Biochemist: The target is a PDZ domain-containing protein from unclassified Colwellia, possibly just one domain of it: MQYRKKLVILLFVLFSVNSFAGDKKIKIGVTWDYTASGFFSPEVDELIVNKVIANSPAEKAGLKVGDKVLSLEGCNIPGCPASKVKGYLKSDSGTELHLVIENNKGVVENLMITVG

The starting binder is a nanobody, numbered sequentially along its chain: QVQLQESGGGLVQAGGSLRLSCAVSGSISSNYDMDWYRQAPGKQRELVASLFVGIGPDYADSVKGRFTITRDNAKNTVYLQMNSLKPEDTAVYYCHADNGFDTVYIGEDDYWGQGTQVTVSS

Co-folded model of the target and the binder:
């Protein structure tokens, strides 16, 4: 007796493709409203949270829409050079970013975001 | 799609100069900032120079006065003029384009070139 159907089925036993559709990887999960001044060597005057993506490193750190950044990695805002702000915010995955923020109630908080 | 391709890297003696080029292909909005980053072996990638939309350039403290970033819109090319090079400037240099400070998803708010090696000998 030929197990041809079993062998053909075994040869065509399609592997269960255990591929998961890749989800977008959240880096920080934040967008900003900001102002800067100075033509050469511009400095950031305000950096305010515009959006926070659910389940993001920003949300897990406690960052909320409307939070005003007072310091990023010890660089005070207003006054931090725009290039330093960009360099910190575009840091590689795994970087710990330390923020001092003022929330909508005027309370100052220290937060730490681990870049995803 | 947008592609960034760096060129102009190489070996140079300390005190020398190099000009890096970043050719931009595809559709990049004039609303993109253009940057140069570098990464030395065993170190984190660091921002070297930015050309912000609508305002002038800015530089890392370690390169101020020595490096100049410029853009030629007619050639769709960004340059990094590097003068008075030091061994500490040895790194892979990356061209980068981004749409401001936003950092939402990996690979969606910005574009990276593949890098060009700069080696500064003493």

Structural biologist: Every structure and binding outcome here comes from computation, and none from measurement.

Biochemist: Is the I106→Q mutant of the binder expected to keep, gain or lose binding?

Structural biologist: It is predicted to keep it, so the starting design remains the incumbent. In CDR3, I106 makes a backbone hydrogen bond with target K25 and rests against K25 and K27. Glutamine preserves all this and adds hydrogen bonds to target S93 and the G116 backbone. These bring no evident benefit, perhaps because water would serve those groups equally well.

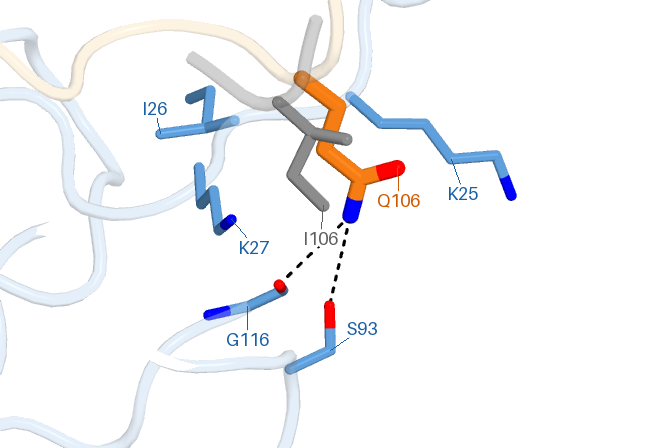
I106→Q by target K25, K27, S93 and G116, with the old side chain gray, the new one orange and target residues blue. Only one of the repeated predictions is pictured each time, with dashes for its possible hydrogen bonds; the description keeps to bonds found in a majority of the models.

Biochemist: Relative to the incumbent, is I55→N predicted to raise or lower binding?

Structural biologist: Lower it, by prediction. I55 in CDR2 lies against target P42, whereas the mutant cannot be placed reliably. A polar amide is plausibly a poor partner for the nonpolar proline ring.

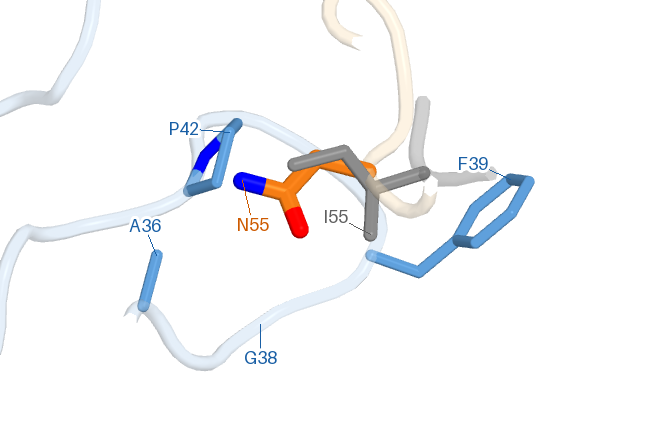
I55→N, overlaid on the earlier pose, near target A36, G38, F39 and P42.

Biochemist: Is E108→W expected to leave the target bound more firmly?

Structural biologist: No, less firmly, by prediction. E108 in CDR3 both touches target K24 and forms a salt bridge with it. Tryptophan keeps the contact but cannot pair with the charge, which suggests that the acid matters more than bulk here.

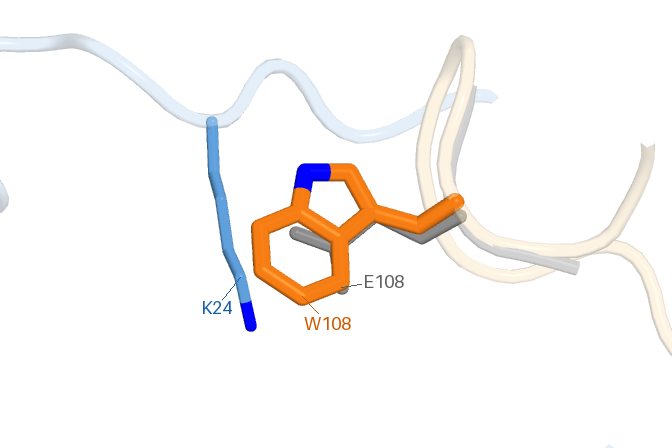
E108→W beside target K24.

Biochemist: Does computed binding rise after P57→T?

Structural biologist: Yes, it is predicted to rise, and this becomes the incumbent. P57 in CDR2 leans on target F40 and shares a backbone hydrogen bond with S41. Threonine gives up the F40 contact but bonds to the backbones of both F39 and S41. Meanwhile, binder G56 loses its bond to F39, and binder D58 its contact with P42. Unlike proline, threonine has a backbone NH to donate, which may let the loop pair more comfortably with the target.

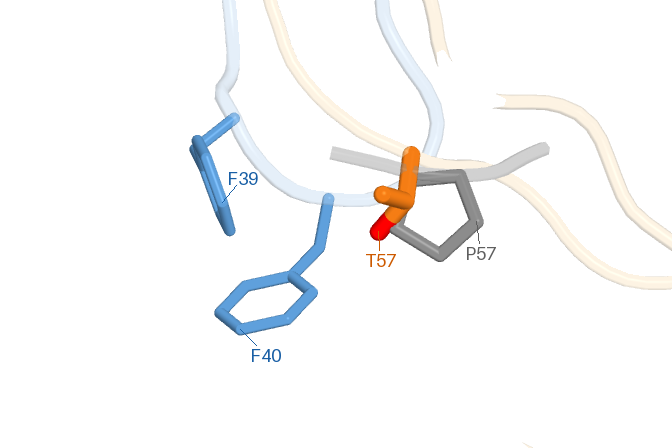
P57→T beside target F39 and F40.

Biochemist: Does D33→F weaken or strengthen the modelled association?

Structural biologist: It strengthens it in the model, and we carry it forward. D33 in CDR1 forms a salt bridge with target K86, while phenylalanine lies against target Y34 instead. Binder F52 loses contact with K86, and binder T103 loses a backbone bond to I28. Since the binder's D35 and D98 also pair with K86, this acid may be dispensable, leaving the position free to cover aromatic surface.

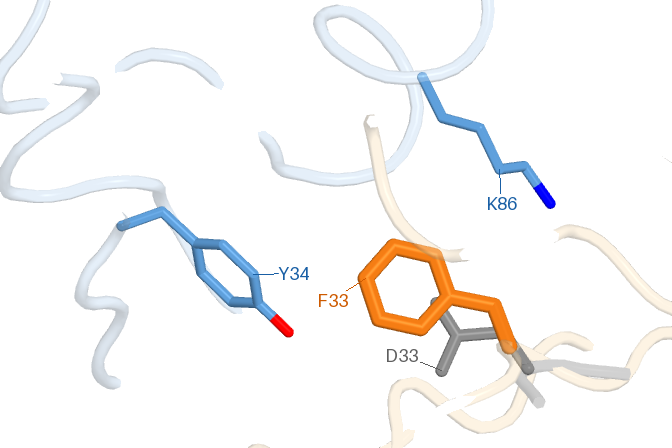
D33→F with target Y34 and K86.

Biochemist: What would you anticipate from T103→S together with D110→R, both in CDR3?

Structural biologist: A predicted improvement, so both join the incumbent. Serine retains threonine's bonds to the backbones of target G29, V30 and L89, gives up contact with K27 and restores the backbone bond to I28. D110 has no lasting contact, whereas arginine hydrogen-bonds to the target's K90 backbone, though it comes near the like charge of K27. Binder F101 loses packing on W32, and binder V104 its bond to G29. Closer backbone pairing or arginine's reach could explain the gain, but neither mutation is isolated.

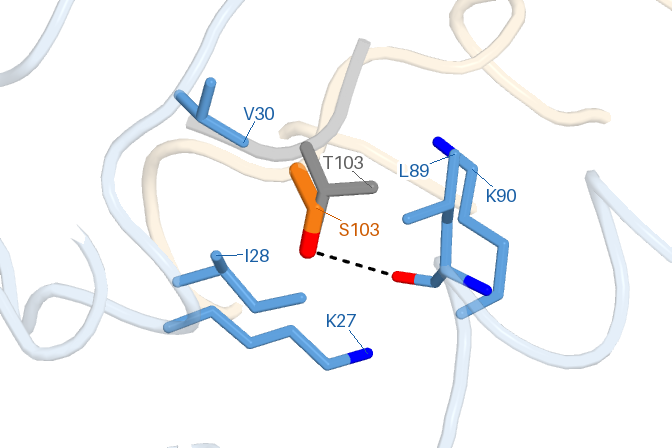
T103→S among target K27, I28, V30, L89 and K90.

Biochemist: Is D35→G expected to keep, gain or lose binding?

Structural biologist: It is predicted to lose binding. Glycine removes the salt bridge between this CDR1 position and target K86, and offers no contact in return. Binder F33 picks up contact with K86, and binder N99 and R110 with K90, but apparently not enough. With D33 already gone, K86 may depend more on its remaining acidic partners.

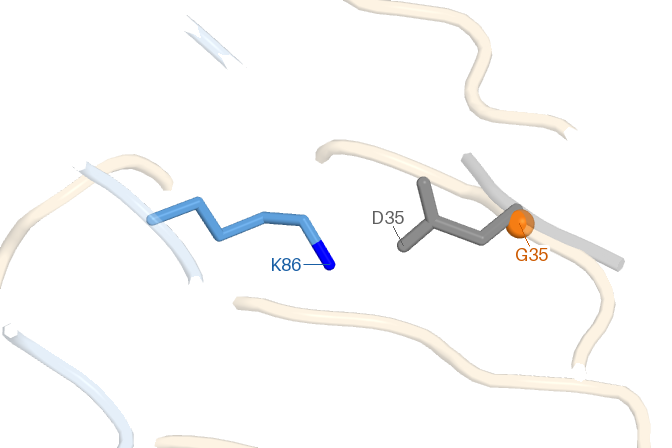
D35→G beside target K86.

Biochemist: Would G100→D, F101→Y and S103→R together be expected to raise or lower binding?

Structural biologist: They are predicted to lower it sharply, and no dependable pose emerges. In the incumbent's CDR3, G100 bonds through its backbone to target K90, and S103 pairs with the target backbone from I28 to V30. F101 nestles among target Y34, V44, A82, V85, K86 and L89. A hydroxyl in that largely nonpolar pocket could be costly, as could bulky charges on either side, but I cannot separate these effects.

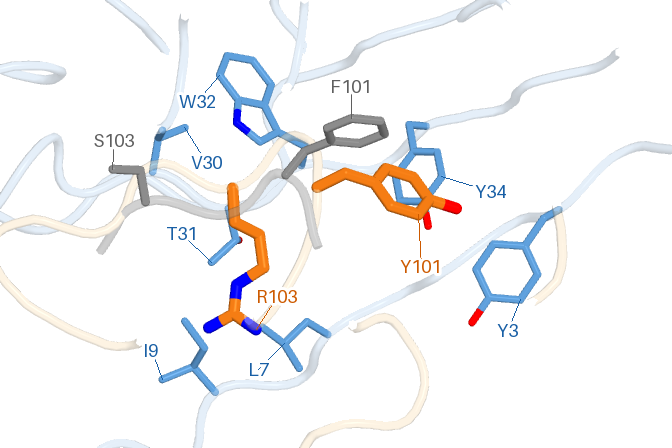
F101→Y and S103→R, overlaid on the earlier pose, near target V30, T31, W32 and Y34.

Biochemist: Is the target expected to be held more firmly with D102→L?

Structural biologist: No, the prediction is far less firmly, with the binder's placement uncertain. D102 in CDR3 touches target L7 and T31, hydrogen-bonds to the W32 backbone and uses its own backbone to bond with K90. Leucine's side chain cannot hydrogen-bond, and may be too large or too greasy this close to the target's main chain.

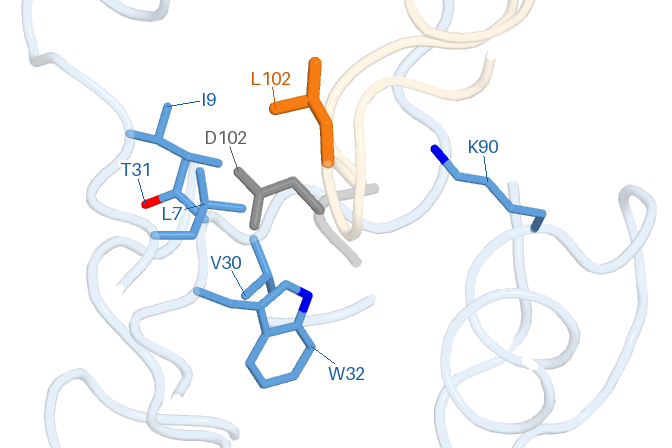
D102→L near target L7, T31, W32 and K90.

Biochemist: Does predicted binding go up after F52→G?

Structural biologist: No, computed binding falls steeply. The F52 ring in CDR2 covers target P42, A82, S83 and K86, and glycine holds none of them. Binder T57 also loses its backbone bonds to F39 and S41, and binder D58 its bond to S41. New contacts from binder V53, D58 and N99 do not compensate. I infer that the ring both fills space and steadies the loop.

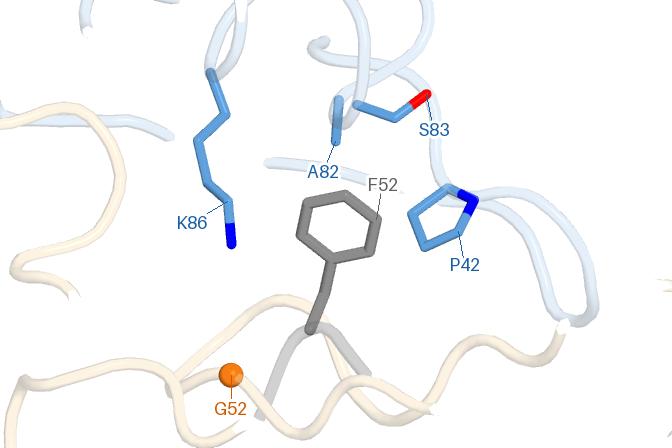
F52→G with target P42, A82, S83 and K86.

Biochemist: Do N31→I, F33→D and G100→S together weaken or strengthen the modelled association?

Structural biologist: They are predicted to weaken it greatly, and leave no trustworthy pose. In the incumbent's CDR1, N31 only grazes target Y3 and K5, and F33 brushes Y34 and K86. G100 has its backbone bond to target K90. Returning to D33 undoes an earlier gain, and serine may disturb a bend that suits glycine, but the blame cannot be apportioned.

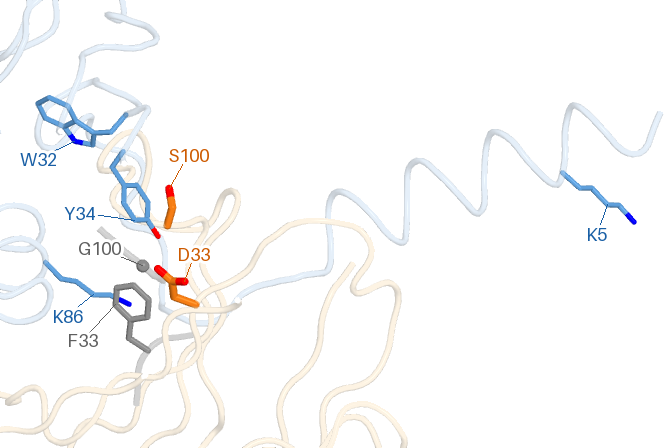
G100→S and F33→D near target K5, W32, Y34 and K86.

Biochemist: What outcome would you expect from D98→Q with S103→Y?

Structural biologist: A large predicted decline, again without a reliable structure. D98 in CDR3 lies against target K86 and K90 and forms a salt bridge with K86, which neutral glutamine cannot do. Tyrosine may also crowd the place where binder S103 pairs with the target backbone. Either or both could be responsible.

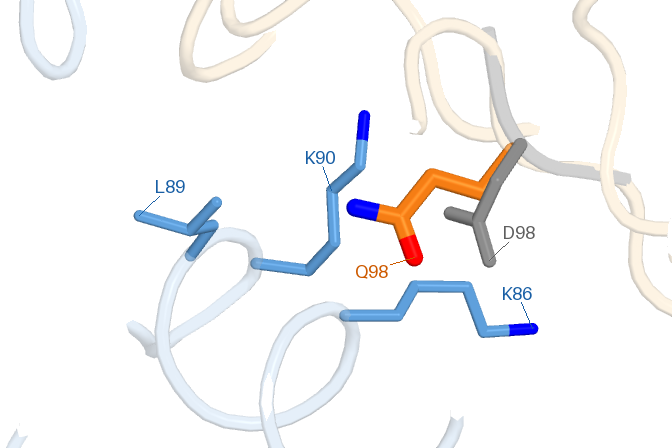
D98→Q, overlaid on the earlier pose, by target K86, L89 and K90.

Biochemist: Is a mutant with N31→V, D102→S and I106→V expected to keep, gain or lose binding?

Structural biologist: It is predicted to gain, and it becomes the incumbent. V31 has no persistent target contact, and V106 keeps isoleucine's contacts with target K25 and K27. S102 retains the T31 contact and the backbone bond to K90, but lets go of L7 and W32. Binder F33 settles against target A82 and K86, and binder F52 trades S83 for Y34, while binder I55 leaves A36. Better seating of the rings may help, though no single mutation can take the credit. Position 102 seemingly needs neither a charge nor the W32 bond, so leucine's trouble may be its bulk or greasiness.

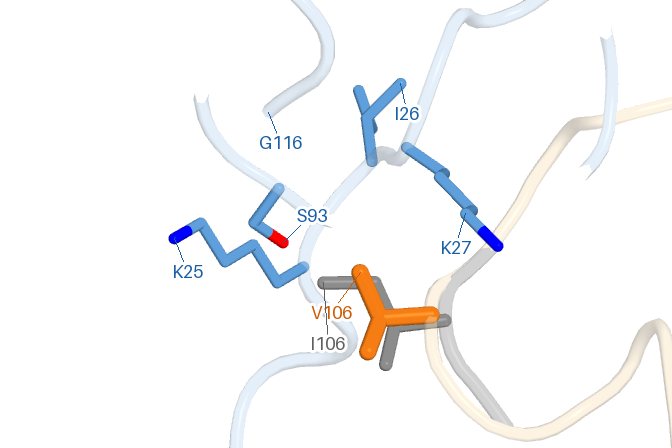
I106→V near target K25, I26, K27, S93 and G116.

Biochemist: Against that incumbent, is I55→V predicted to raise or lower binding?

Structural biologist: Neither; computed binding is about the same, so I55 stays. Valine still rests on target P42, although binder D109 loses a salt bridge with K90. Taken with the asparagine mutant, this suggests that nonpolar character matters more than exact length.

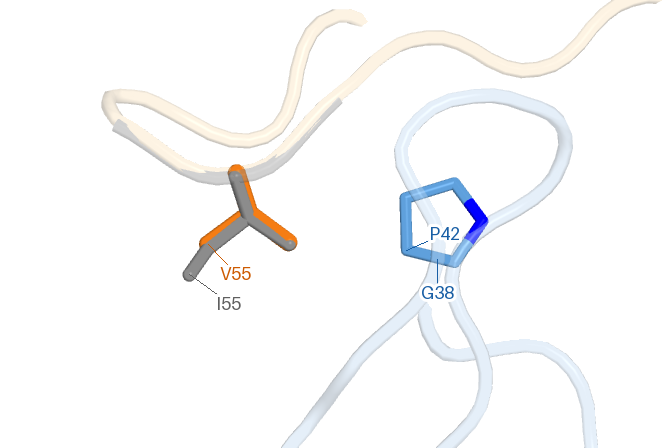
I55→V beside target G38 and P42.

Biochemist: Are G100→D and S102→T expected to leave the target bound more firmly?

Structural biologist: No, much less firmly in the model. Both positions keep their backbone bonds to target K90, and T102 still touches T31, so their own contacts do not explain it. Elsewhere, binder F33 loses A82, binder F52 swaps Y34 for S83, and binder D98 loses K90. Every mutant replacing G100 fares badly, hinting that the loop needs glycine, but each carries other mutations too.

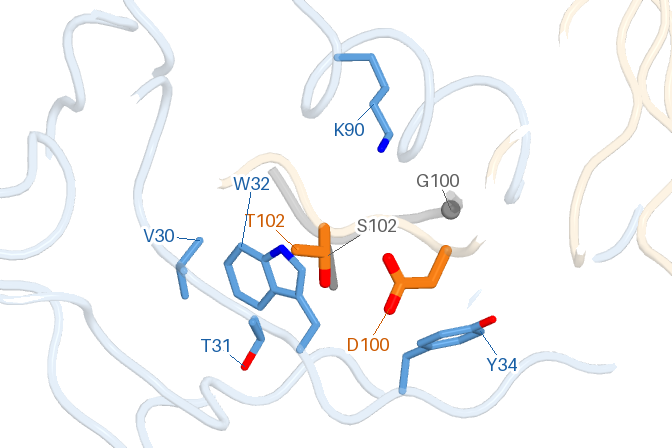
S102→T and G100→D near target V30, T31, W32, Y34 and K90.

Biochemist: Does computed binding rise with G56→F?

Structural biologist: No, it is predicted to drop heavily, and the pose becomes uncertain. G56 in CDR2 only skims target G38, F39 and P42. There may be no room for a ring, or the loop may need backbone angles that glycine adopts most easily.

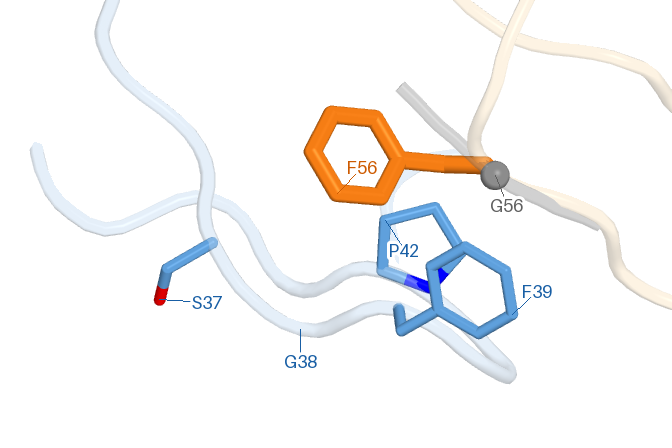
G56→F near target S37, G38, F39 and P42.

Biochemist: Does F52→Y weaken or strengthen the modelled association?

Structural biologist: It weakens it greatly, by prediction, so F52 stays. Phenylalanine touches target Y34, A36, P42 and A82. Tyrosine keeps P42 and A82 and hydrogen-bonds to the S83 backbone, but leaves Y34 and A36. Binder F33 loses A82 and binder D58 its bond to S83, despite new contacts from binder I55 and D109. Accommodating the hydroxyl probably shifts the ring and its neighbours. With the glycine mutant, this points to a snug, nonpolar site.

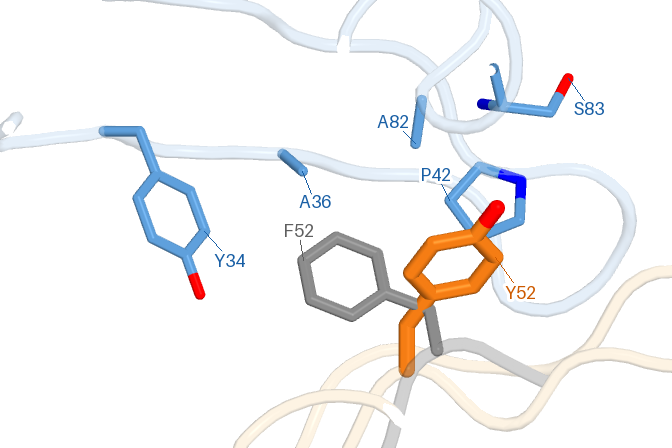
F52→Y among target Y34, A36, P42, A82 and S83.

Biochemist: Which design is best overall?

Structural biologist: The one carrying N31→V, D33→F, P57→T, D102→S, T103→S, I106→V and D110→R. It has a confidently modelled interface and is predicted to bind far better than the start: QVQLQESGGGLVQAGGSLRLSCAVSGSISSVYFMDWYRQAPGKQRELVASLFVGIGTDYADSVKGRFTITRDNAKNTVYLQMNSLKPEDTAVYYCHADNGFSSVYVGEDRYWGQGTQVTVSS

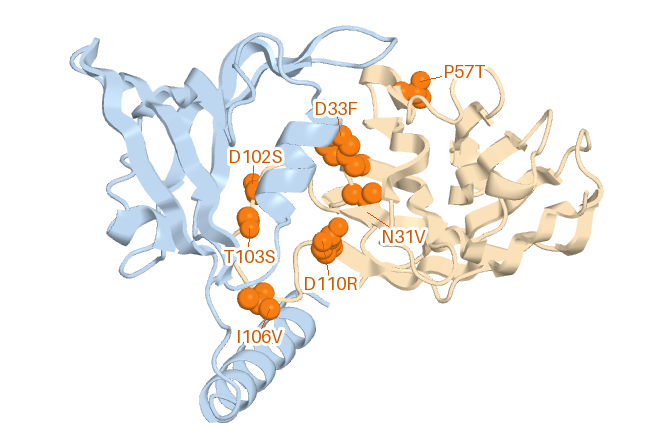
The final complex, with the target pale blue, the binder pale orange and side chains that differ from the start as orange spheres.

Biochemist: What does this target want from a binder?

Structural biologist: The predictions favor backbone pairing around an aromatic core. Binder residues 103 to 106 run along the target's K25 to V30 stretch, and T57, in place of proline, pairs with target F39 and S41, supported by binder D58 at S41 and S83. Binder F101 occupies the pocket formed by target W32, Y34, V44, A82, V85, K86 and L89, with binder F33 and F52 packed nearby. Position 55 prefers a nonpolar side chain against target P42.

They also favor acids facing the target's lysines: binder D35 and D98 at K86, E108 at K24, and probably D109 at K27 and K90, though position 33 does better with a ring. Small residues suit binder positions 56, 100, 102 and 103, with the evidence for 100 and 103 coming only from combined mutations.

The changes to avoid, as modelled, are removing the acids at 35 or 108, crowding the small positions, putting a polar amide at 55, and deleting or hydroxylating the F52 ring. An extra hydrogen bond is a poor trade when it unseats the surrounding packing.